Editing a minibinder against the copper chaperone PCu(A)C

An arginine stands on a strand of the Pseudonocardia copper chaperone PCu(A)C, a positive charge beside a patch of valine and isoleucine. A 68-residue helical minibinder is modelled against this surface. Every structure and outcome here comes from computation, and none from an assay.

Target sequence: MTGSLTGCGAGQLAQTSEQQSAVSGASGDVGPGIALRDVKFPYPADPTGRYPVRSAVAVLAVIINHGSHADELVAVTSPYADPAQMVGTTQIPPDRNLVCGPDPAQPASPLIVGSVRVVLVTNTVLRAGLDTPVTFRFRQAGEVTLLVPMAA

Starting binder: DSIYRSYLRDLEATLDIVKHAKSKKKKLELLSMFEEAVVKEYKKSRDKDILAIVKYVRKIKREIRKAQ

In silico complex, binder last:
């Protein structure tokens, strides 16, 4: 495995254990200071690869504030679901990360300020292999819509 | 390994913050905070993949120390 002299990011480390094509979820930026990374839904429990209508779907994401001002996640929406219910930490200080998802305890990086459980209730069937538009809105940074895949 | 993937995700996020930090001192402080957490995990798990993350962070810190 090539060392860090190549200047590559975490992608080189991922190839050490198993091949992945970088981050498996969607990525995007909101304004000059907010980054969204690895945005995805868990793979559905349904063996046919579907979330039925009116099912709860967790949103997994890493939200990075590399700007100079605190911000807040204020809404997560999709035309294919009710507006998300959000429980947990939604404020993101400068130089800190917020983690969305059902895996909030792992790992306890000192740069993670907390976690938030973000849950959409579907109004249609969501299918593995198809992306779902999801809009993330922040108090200061504005909003972005990402095409969110299901985790592999 | 889900623990390895979690630390890798957190490393990527940390590097994003470090890239935008205003000073060498701040970059090194942030990386040291992350390194400390990963070293603690390595001492617990003895996972070679976790050790690779530690080594990578240390190498980045050396490169930053040498930069203008």
């Amino acid at each position: 495995m090539t060392g860090s002299l190549t200047g590559c990011g975490a992608g080189q480390l991922a190839q050490t254990s198993e091949q992945q094509s970088a981050v498996s979820g969607a990525s995007g930026d909101v304004g000059p200071g907010i980054a969204l990374r690895d945005v995805k839904f868990p793979y559905p429990a349904d063996p046919t690869g579907r979330y039925p209508v009116r099912s709860a779907v967790a949103v997994l994401a890493v939200i990075i504030n590399h700007g100079s001002h605190a911000d807040e996640l204020v809404a997560v929406t999709s035309p294919y679901a009710d507006p998300a219910q959000m429980v947990g930490t939604t404020q993101i200080p400068p130089d800190r990360n917020l983690v969305c998802g059902p895996d909030p305890a792992q790992p306890a990086s000192p740069l993670i300020v907390g976690s938030v459980r973000v849950v959409l209730v579907t109004n249609t069937v969501l299918r593995a292999g198809l992306d779902t538009p999801v809009t993330f809105r922040f108090r200061q940074a504005g909003e972005v819509t990402l095409l969110v895949p299901m985790a592999a | 390994d889900s623990i390895y993937r979690s630390y890798l995700r957190d490393l990527e996020a940390t590097l994003d913050i470090v890239k935008h930090a205003k000073s060498k001192k701040k970059k090194l402080e942030l990386l040291s905070m992350f390194e400390e957490a990963v070293v603690k995990e390595y001492k617990k798990s003895r996972d070679k993949d976790i050790l690779a993350i530690v080594k990578y962070v240390r190498k980045i810190k050396r490169e930053i120390r040498k930069a203008q």

The first variant makes two edits to the binder, K19E and Y56F. K19, in helix 1, has no lasting target contact, while Y56, in helix 3, rests on target G9 and L13. What is the expected affinity change? None to speak of, so the starting design stays. F56 keeps both contacts and E19 only grazes target T6, suggesting that the tyrosine hydroxyl adds little.

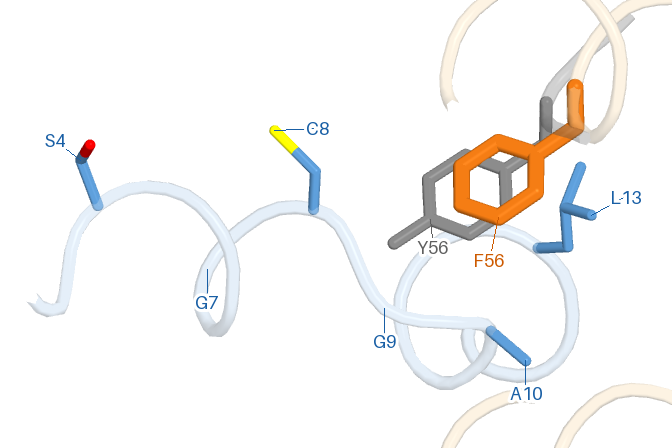
Y56F near target G9 and L13, with the old side chain gray, the new one orange and target residues blue. Throughout, dashed lines are the polar contacts of just the one model drawn; the text counts only contacts that most of the models share.

Binder D16, in helix 1, forms a salt bridge with target R37 and lies against I64; L30, in helix 2, brushes target R96 and L111. Is D16L with L30Q a predicted gain, loss or neutral change? A loss. The variant cannot be placed reliably on the target. Leucine cannot pair with arginine's charge, a plausible cause, though L30Q may contribute.

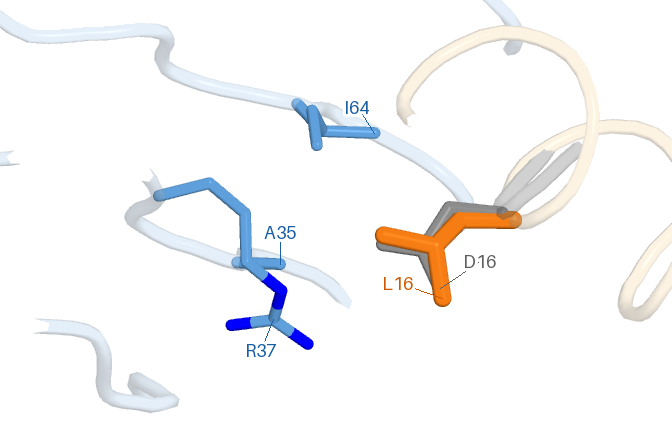
D16L laid onto the earlier pose, beside target A35, R37 and I64.

Binder L8 touches target L13 and A14, E12 touches target A10, and Y56 covers target G9 and L13. Is predicted binding gained or reduced with L8S, E12I and Y56T? Neither; it is about unchanged, and the edits are dropped. The binder shifts, all three positions lose steady contact, and D10 leaves target S109. Those particular contacts appear dispensable.

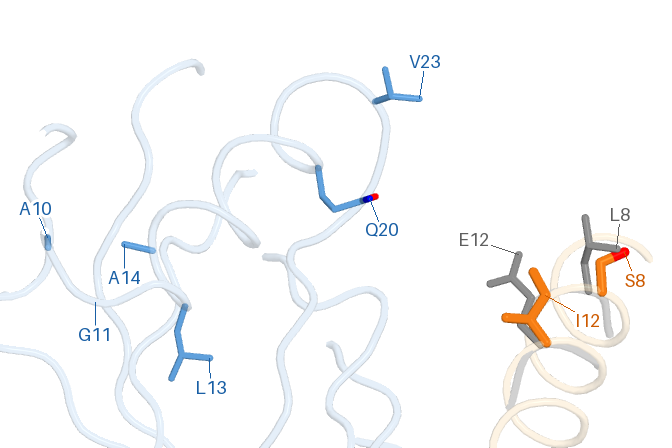
E12I and L8S with target A10, L13 and A14.

Binder H20, in helix 1, leans on target H66, and I53, in helix 3, just reaches target L13. True or false: H20N with I53K strengthens predicted binding. False; it is expected to be far weaker. No dependable pose emerges. Asparagine may be a poor substitute for a ring against H66, or lysine may disturb the packing of the binder's helices.

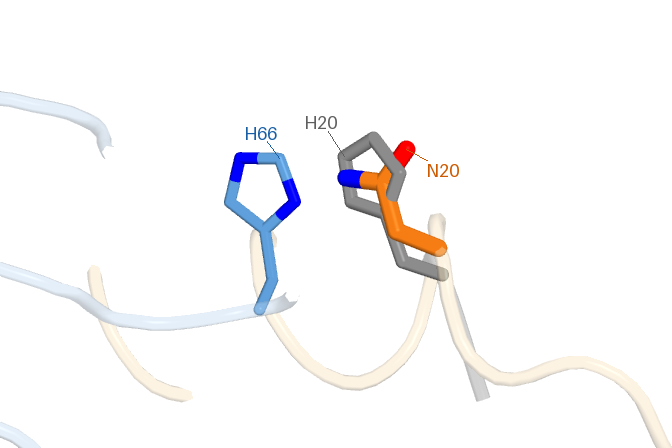
H20N beside target H66.

The next variant combines I17F, F34I and Y56F. I17 nestles against target I64, D95 and R96, F34 skims target S109 and P110, and Y56 meets target G9 and L13. Does it strengthen, weaken or preserve binding? It weakens it, by the computed estimate, and the pose is uncertain. Y56F was tolerated earlier, so suspicion falls on crowding at 17 or altered packing around helix 2.

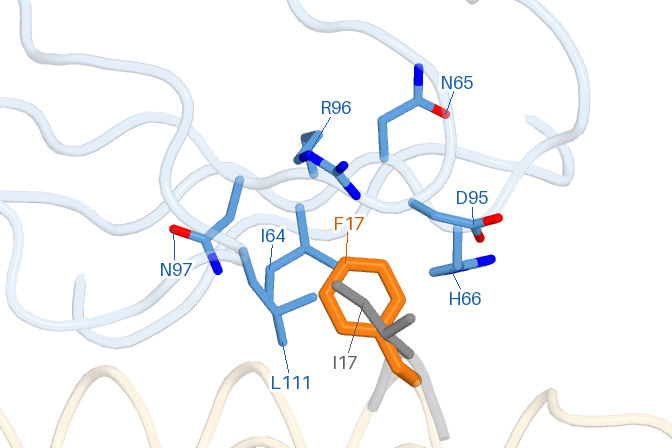
I17F among target I64, H66, D95 and R96.

Binder L30 lightly touches target R96 and L111, and K59, in helix 3, has no steady partner. What affinity change is expected from L30A with K59Y? A decrease. There is no trustworthy pose to explain it, but both variants that replace L30 fare worse, hinting that this leucine supports the fold.

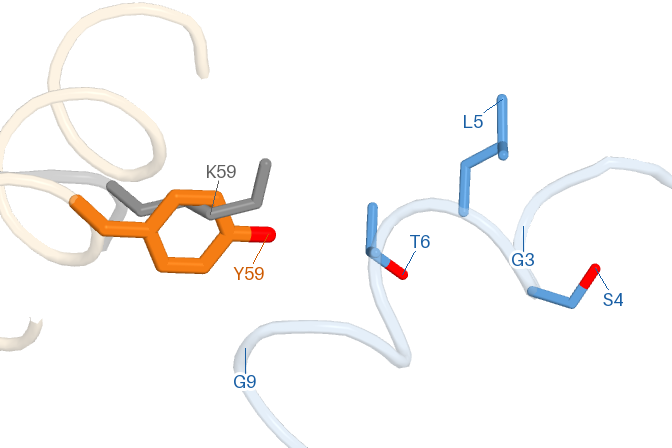
K59Y near target S4, L5 and T6.

Binder Y4 hydrogen-bonds to the backbone of target L13 and rests on target S17, while H20 meets target H66. Is Y4K with H20Q a gain, a loss or neutral for predicted binding? A large loss, with no reliable placement. This second setback after replacing H20 suggests its ring matters, although neither variant isolates it.

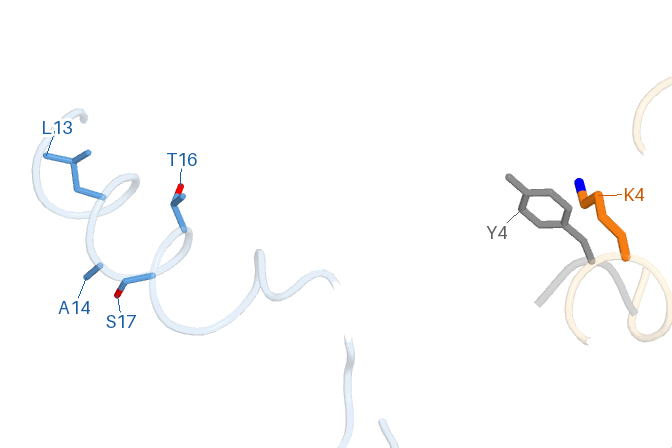
Y4K with target L13 and S17.

Y4M removes that same tyrosine, and T14M replaces a helix 1 threonine lying on target L111. Is modelled binding gained or reduced with the pair? Sharply reduced. The complex is again uncertain. Methionine cannot reproduce the hydroxyl's hydrogen bond at 4, and it may be too long for the space at 14.

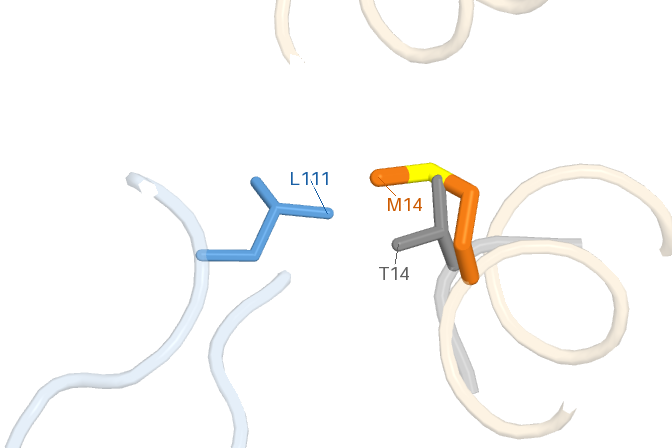
T14M beside target L111.

Binder E12 sits against target A10, and I17 against target I64, D95 and R96. True or false: E12F with I17L strengthens predicted binding. True, and by a wide margin, making this the best design so far. In a shifted pose, F12 lies on target A22, and L17 fits against target I64, H66 and D95. Binder R9 gains a hydrogen bond to target Q106 as D10 leaves target S109. The ring may bury more nonpolar surface and leucine's shape may fit better, but the credit cannot be divided.

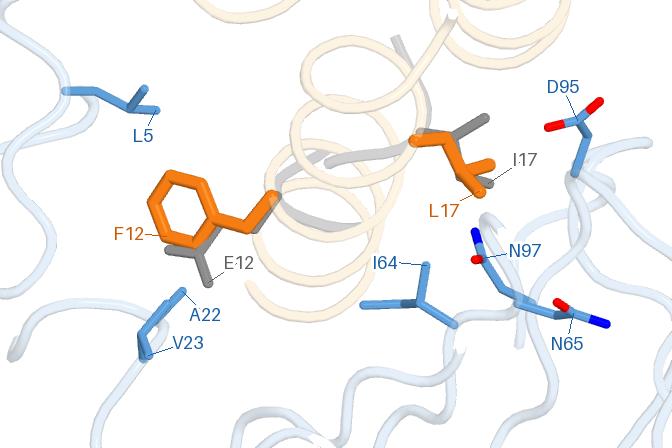
I17L and E12F with target A22, V23, I64 and D95.

With both edits carried forward, F12 touches target A22, and K26, in helix 2, forms a salt bridge with target D95. Would F12W with K26M strengthen, weaken or preserve binding? Weaken it, by this prediction. The binder moves, and W12 contacts target S17 and hydrogen-bonds to target Q20. M26 hardly reaches target D95, and R9 loses its bond to target Q106. The missing charge pair may outweigh anything the larger ring adds.

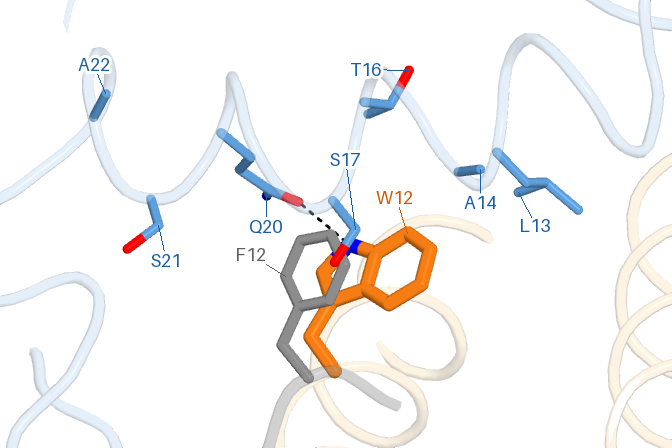
F12W near target S17, Q20 and A22.

Binder A13 sits on target I64, while K48 and A52, in helix 3, make no lasting contact. What is the expected affinity change for A13W, K48Q and A52S together? A large decrease. W13 touches target R37, D38, V62 and I64, and the other edited positions stay unengaged. The pose shifts, bringing L17 onto target R96 and L111 but taking R9 off target V62. Tryptophan probably wedges apart a close fit, despite its added contacts.

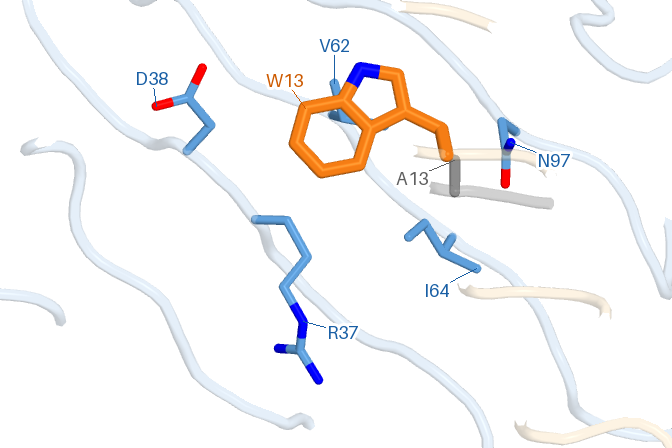
A13W against target R37, D38, V62 and I64.

Binder R5, in helix 1, has no steady partner, and D16 pairs with target R37 while touching I64. Is R5Y with D16E a predicted gain, loss or neutral change? A gain, giving a new best design so far. As the pose adjusts, E16 keeps both contacts and adds target A35, despite nearing the like charge of target D29. K26 settles against target D95. Y5 makes no steady contact, so glutamate's longer reach is the likelier, though unproven, explanation.

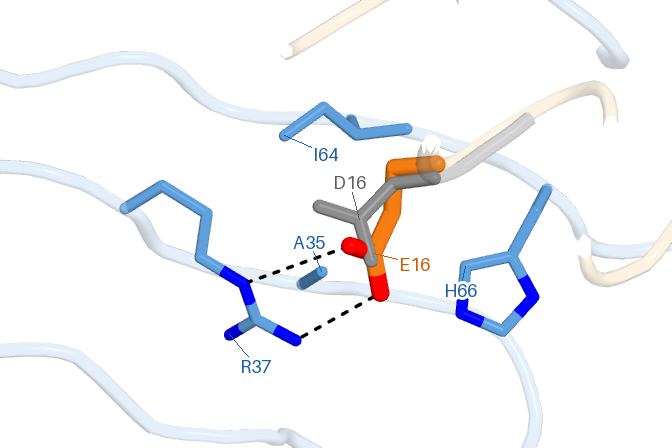
D16E with target A35, R37 and I64.

In this design S6 grazes target A108, and the loop residue K22 has no regular contact. Is computed binding gained or reduced with S6G and K22T? Neither, and the edits are not kept. G6 brushes target P107, while packing is lost between A13 and target N97 and between K26 and target D95. Both edited side chains seem peripheral.

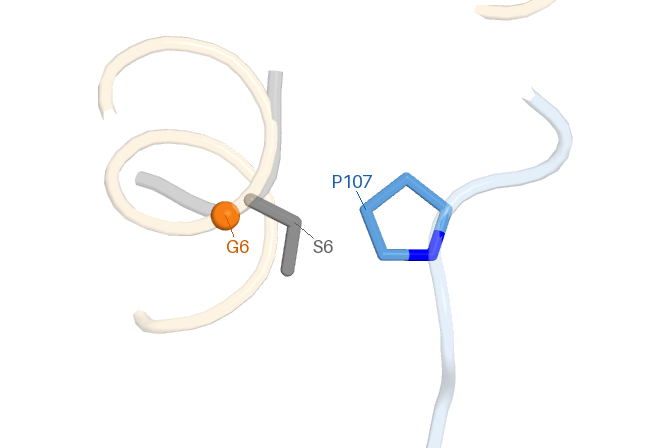
S6G beside target P107.

Binder Y7 touches target A108, D10 touches target A108 and I112, and A13 touches target I64 and N97. True or false: Y7F, D10Y and A13D together strengthen predicted binding. False; it falls steeply, leaving no credible pose. Burying a charge against target I64 is a likely penalty, though the other edits may share the blame.

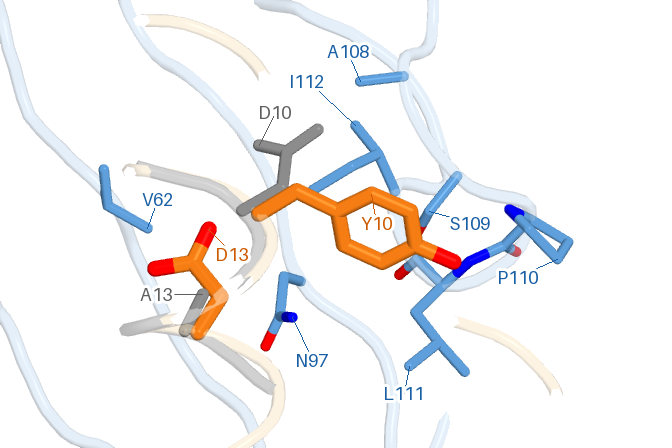
D10Y and A13D laid onto the earlier pose, near target V62, N97, A108 and I112.

Binder R9 lies across target V62 and V99, L17 meets target I64, H66, D95 and N97, and K22 remains free. Would R9N, L17I and K22P strengthen, weaken or preserve binding? Greatly weaken it, by the computed estimate. N9 only skims target D38, I17 returns to target I64, D95 and R96, and P22 makes no steady contact. E16 comes off target A35, and K26 loses its packing against target D95. Asparagine may be too short, isoleucine less well shaped than leucine, or proline awkward in the loop.

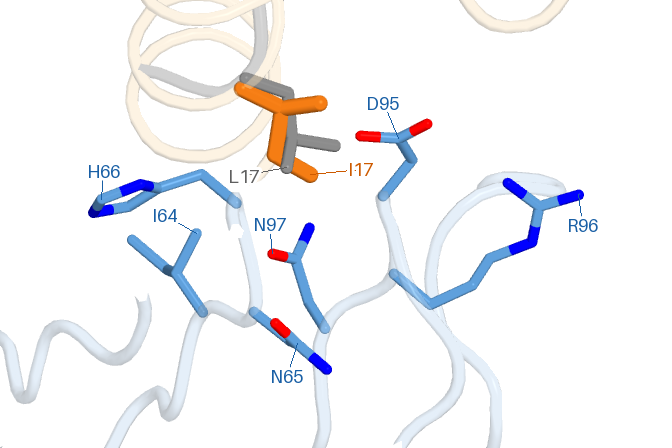
L17I, with the old binder laid onto the new pose, among target I64, H66, D95 and R96.

Binder S2, at the start of helix 1, has no steady contact; R9 rests on target V62 and V99, and D10 on target A108 and I112. What affinity change is expected from S2P, R9Q and D10Q? An increase, and the edits are kept. Q9 hydrogen-bonds to target D38 and still touches V62, while Q10 hydrogen-bonds to target N97 and lies against P107 and I112. P2 stays unengaged. In the shifted pose, A13 and L17 leave target N97, and Y5 now touches target V23 and hydrogen-bonds to target D38 and K40. This polar network plausibly explains the gain, though no edit is isolated.

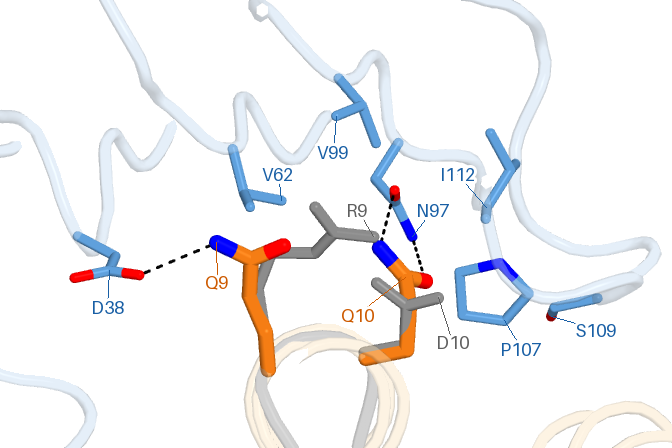
D10Q and R9Q, with the old binder laid onto the new pose, near target D38, V62, N97 and I112.

That variant is the best overall, carrying S2P, R5Y, R9Q, D10Q, E12F, D16E and I17L. Its interface is modelled with confidence, and it is predicted to bind far better than the starting design.

Final binder: DPIYYSYLQQLFATLELVKHAKSKKKKLELLSMFEEAVVKEYKKSRDKDILAIVKYVRKIKREIRKAQ

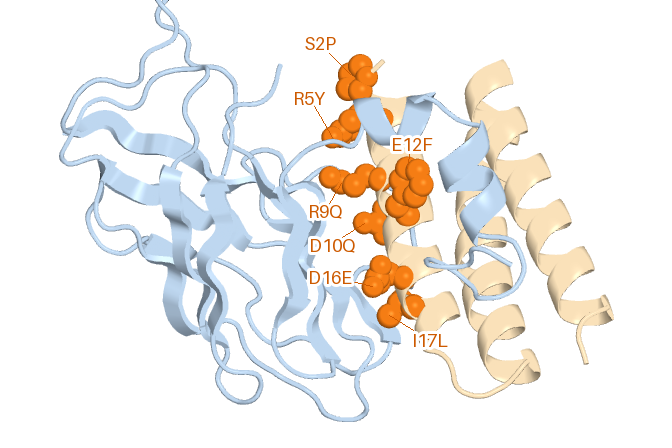
The final complex, with the target pale blue, the binder pale orange and side chains that differ from the start as orange spheres.

The predictions favor an interface carried mainly by binder helix 1. Near its start, Y4 hydrogen-bonds to target Q19, and Y5, Q9 and Q10 offer uncharged polar groups to target D38, K40 and N97. Its middle does best with phenylalanine at 12 against target Q20 and V23, a small residue at 13 over target I64, and leucine at 17 between target I64, H66 and D95, with T14 retained on target L111. An acid at 16 for target R37, histidine at 20 for target H66 and lysine at 26 for target D95 complete the favored pattern.

Because the edits came in groups, the cautions are inferences too. The predictions argue against bulk or charge at binder position 13, larger rings at 12 or phenylalanine at 17, breaking either salt bridge, and the replacements tried for Y4, H20 and L30. Binder positions 6, 19 and 56 appear more forgiving.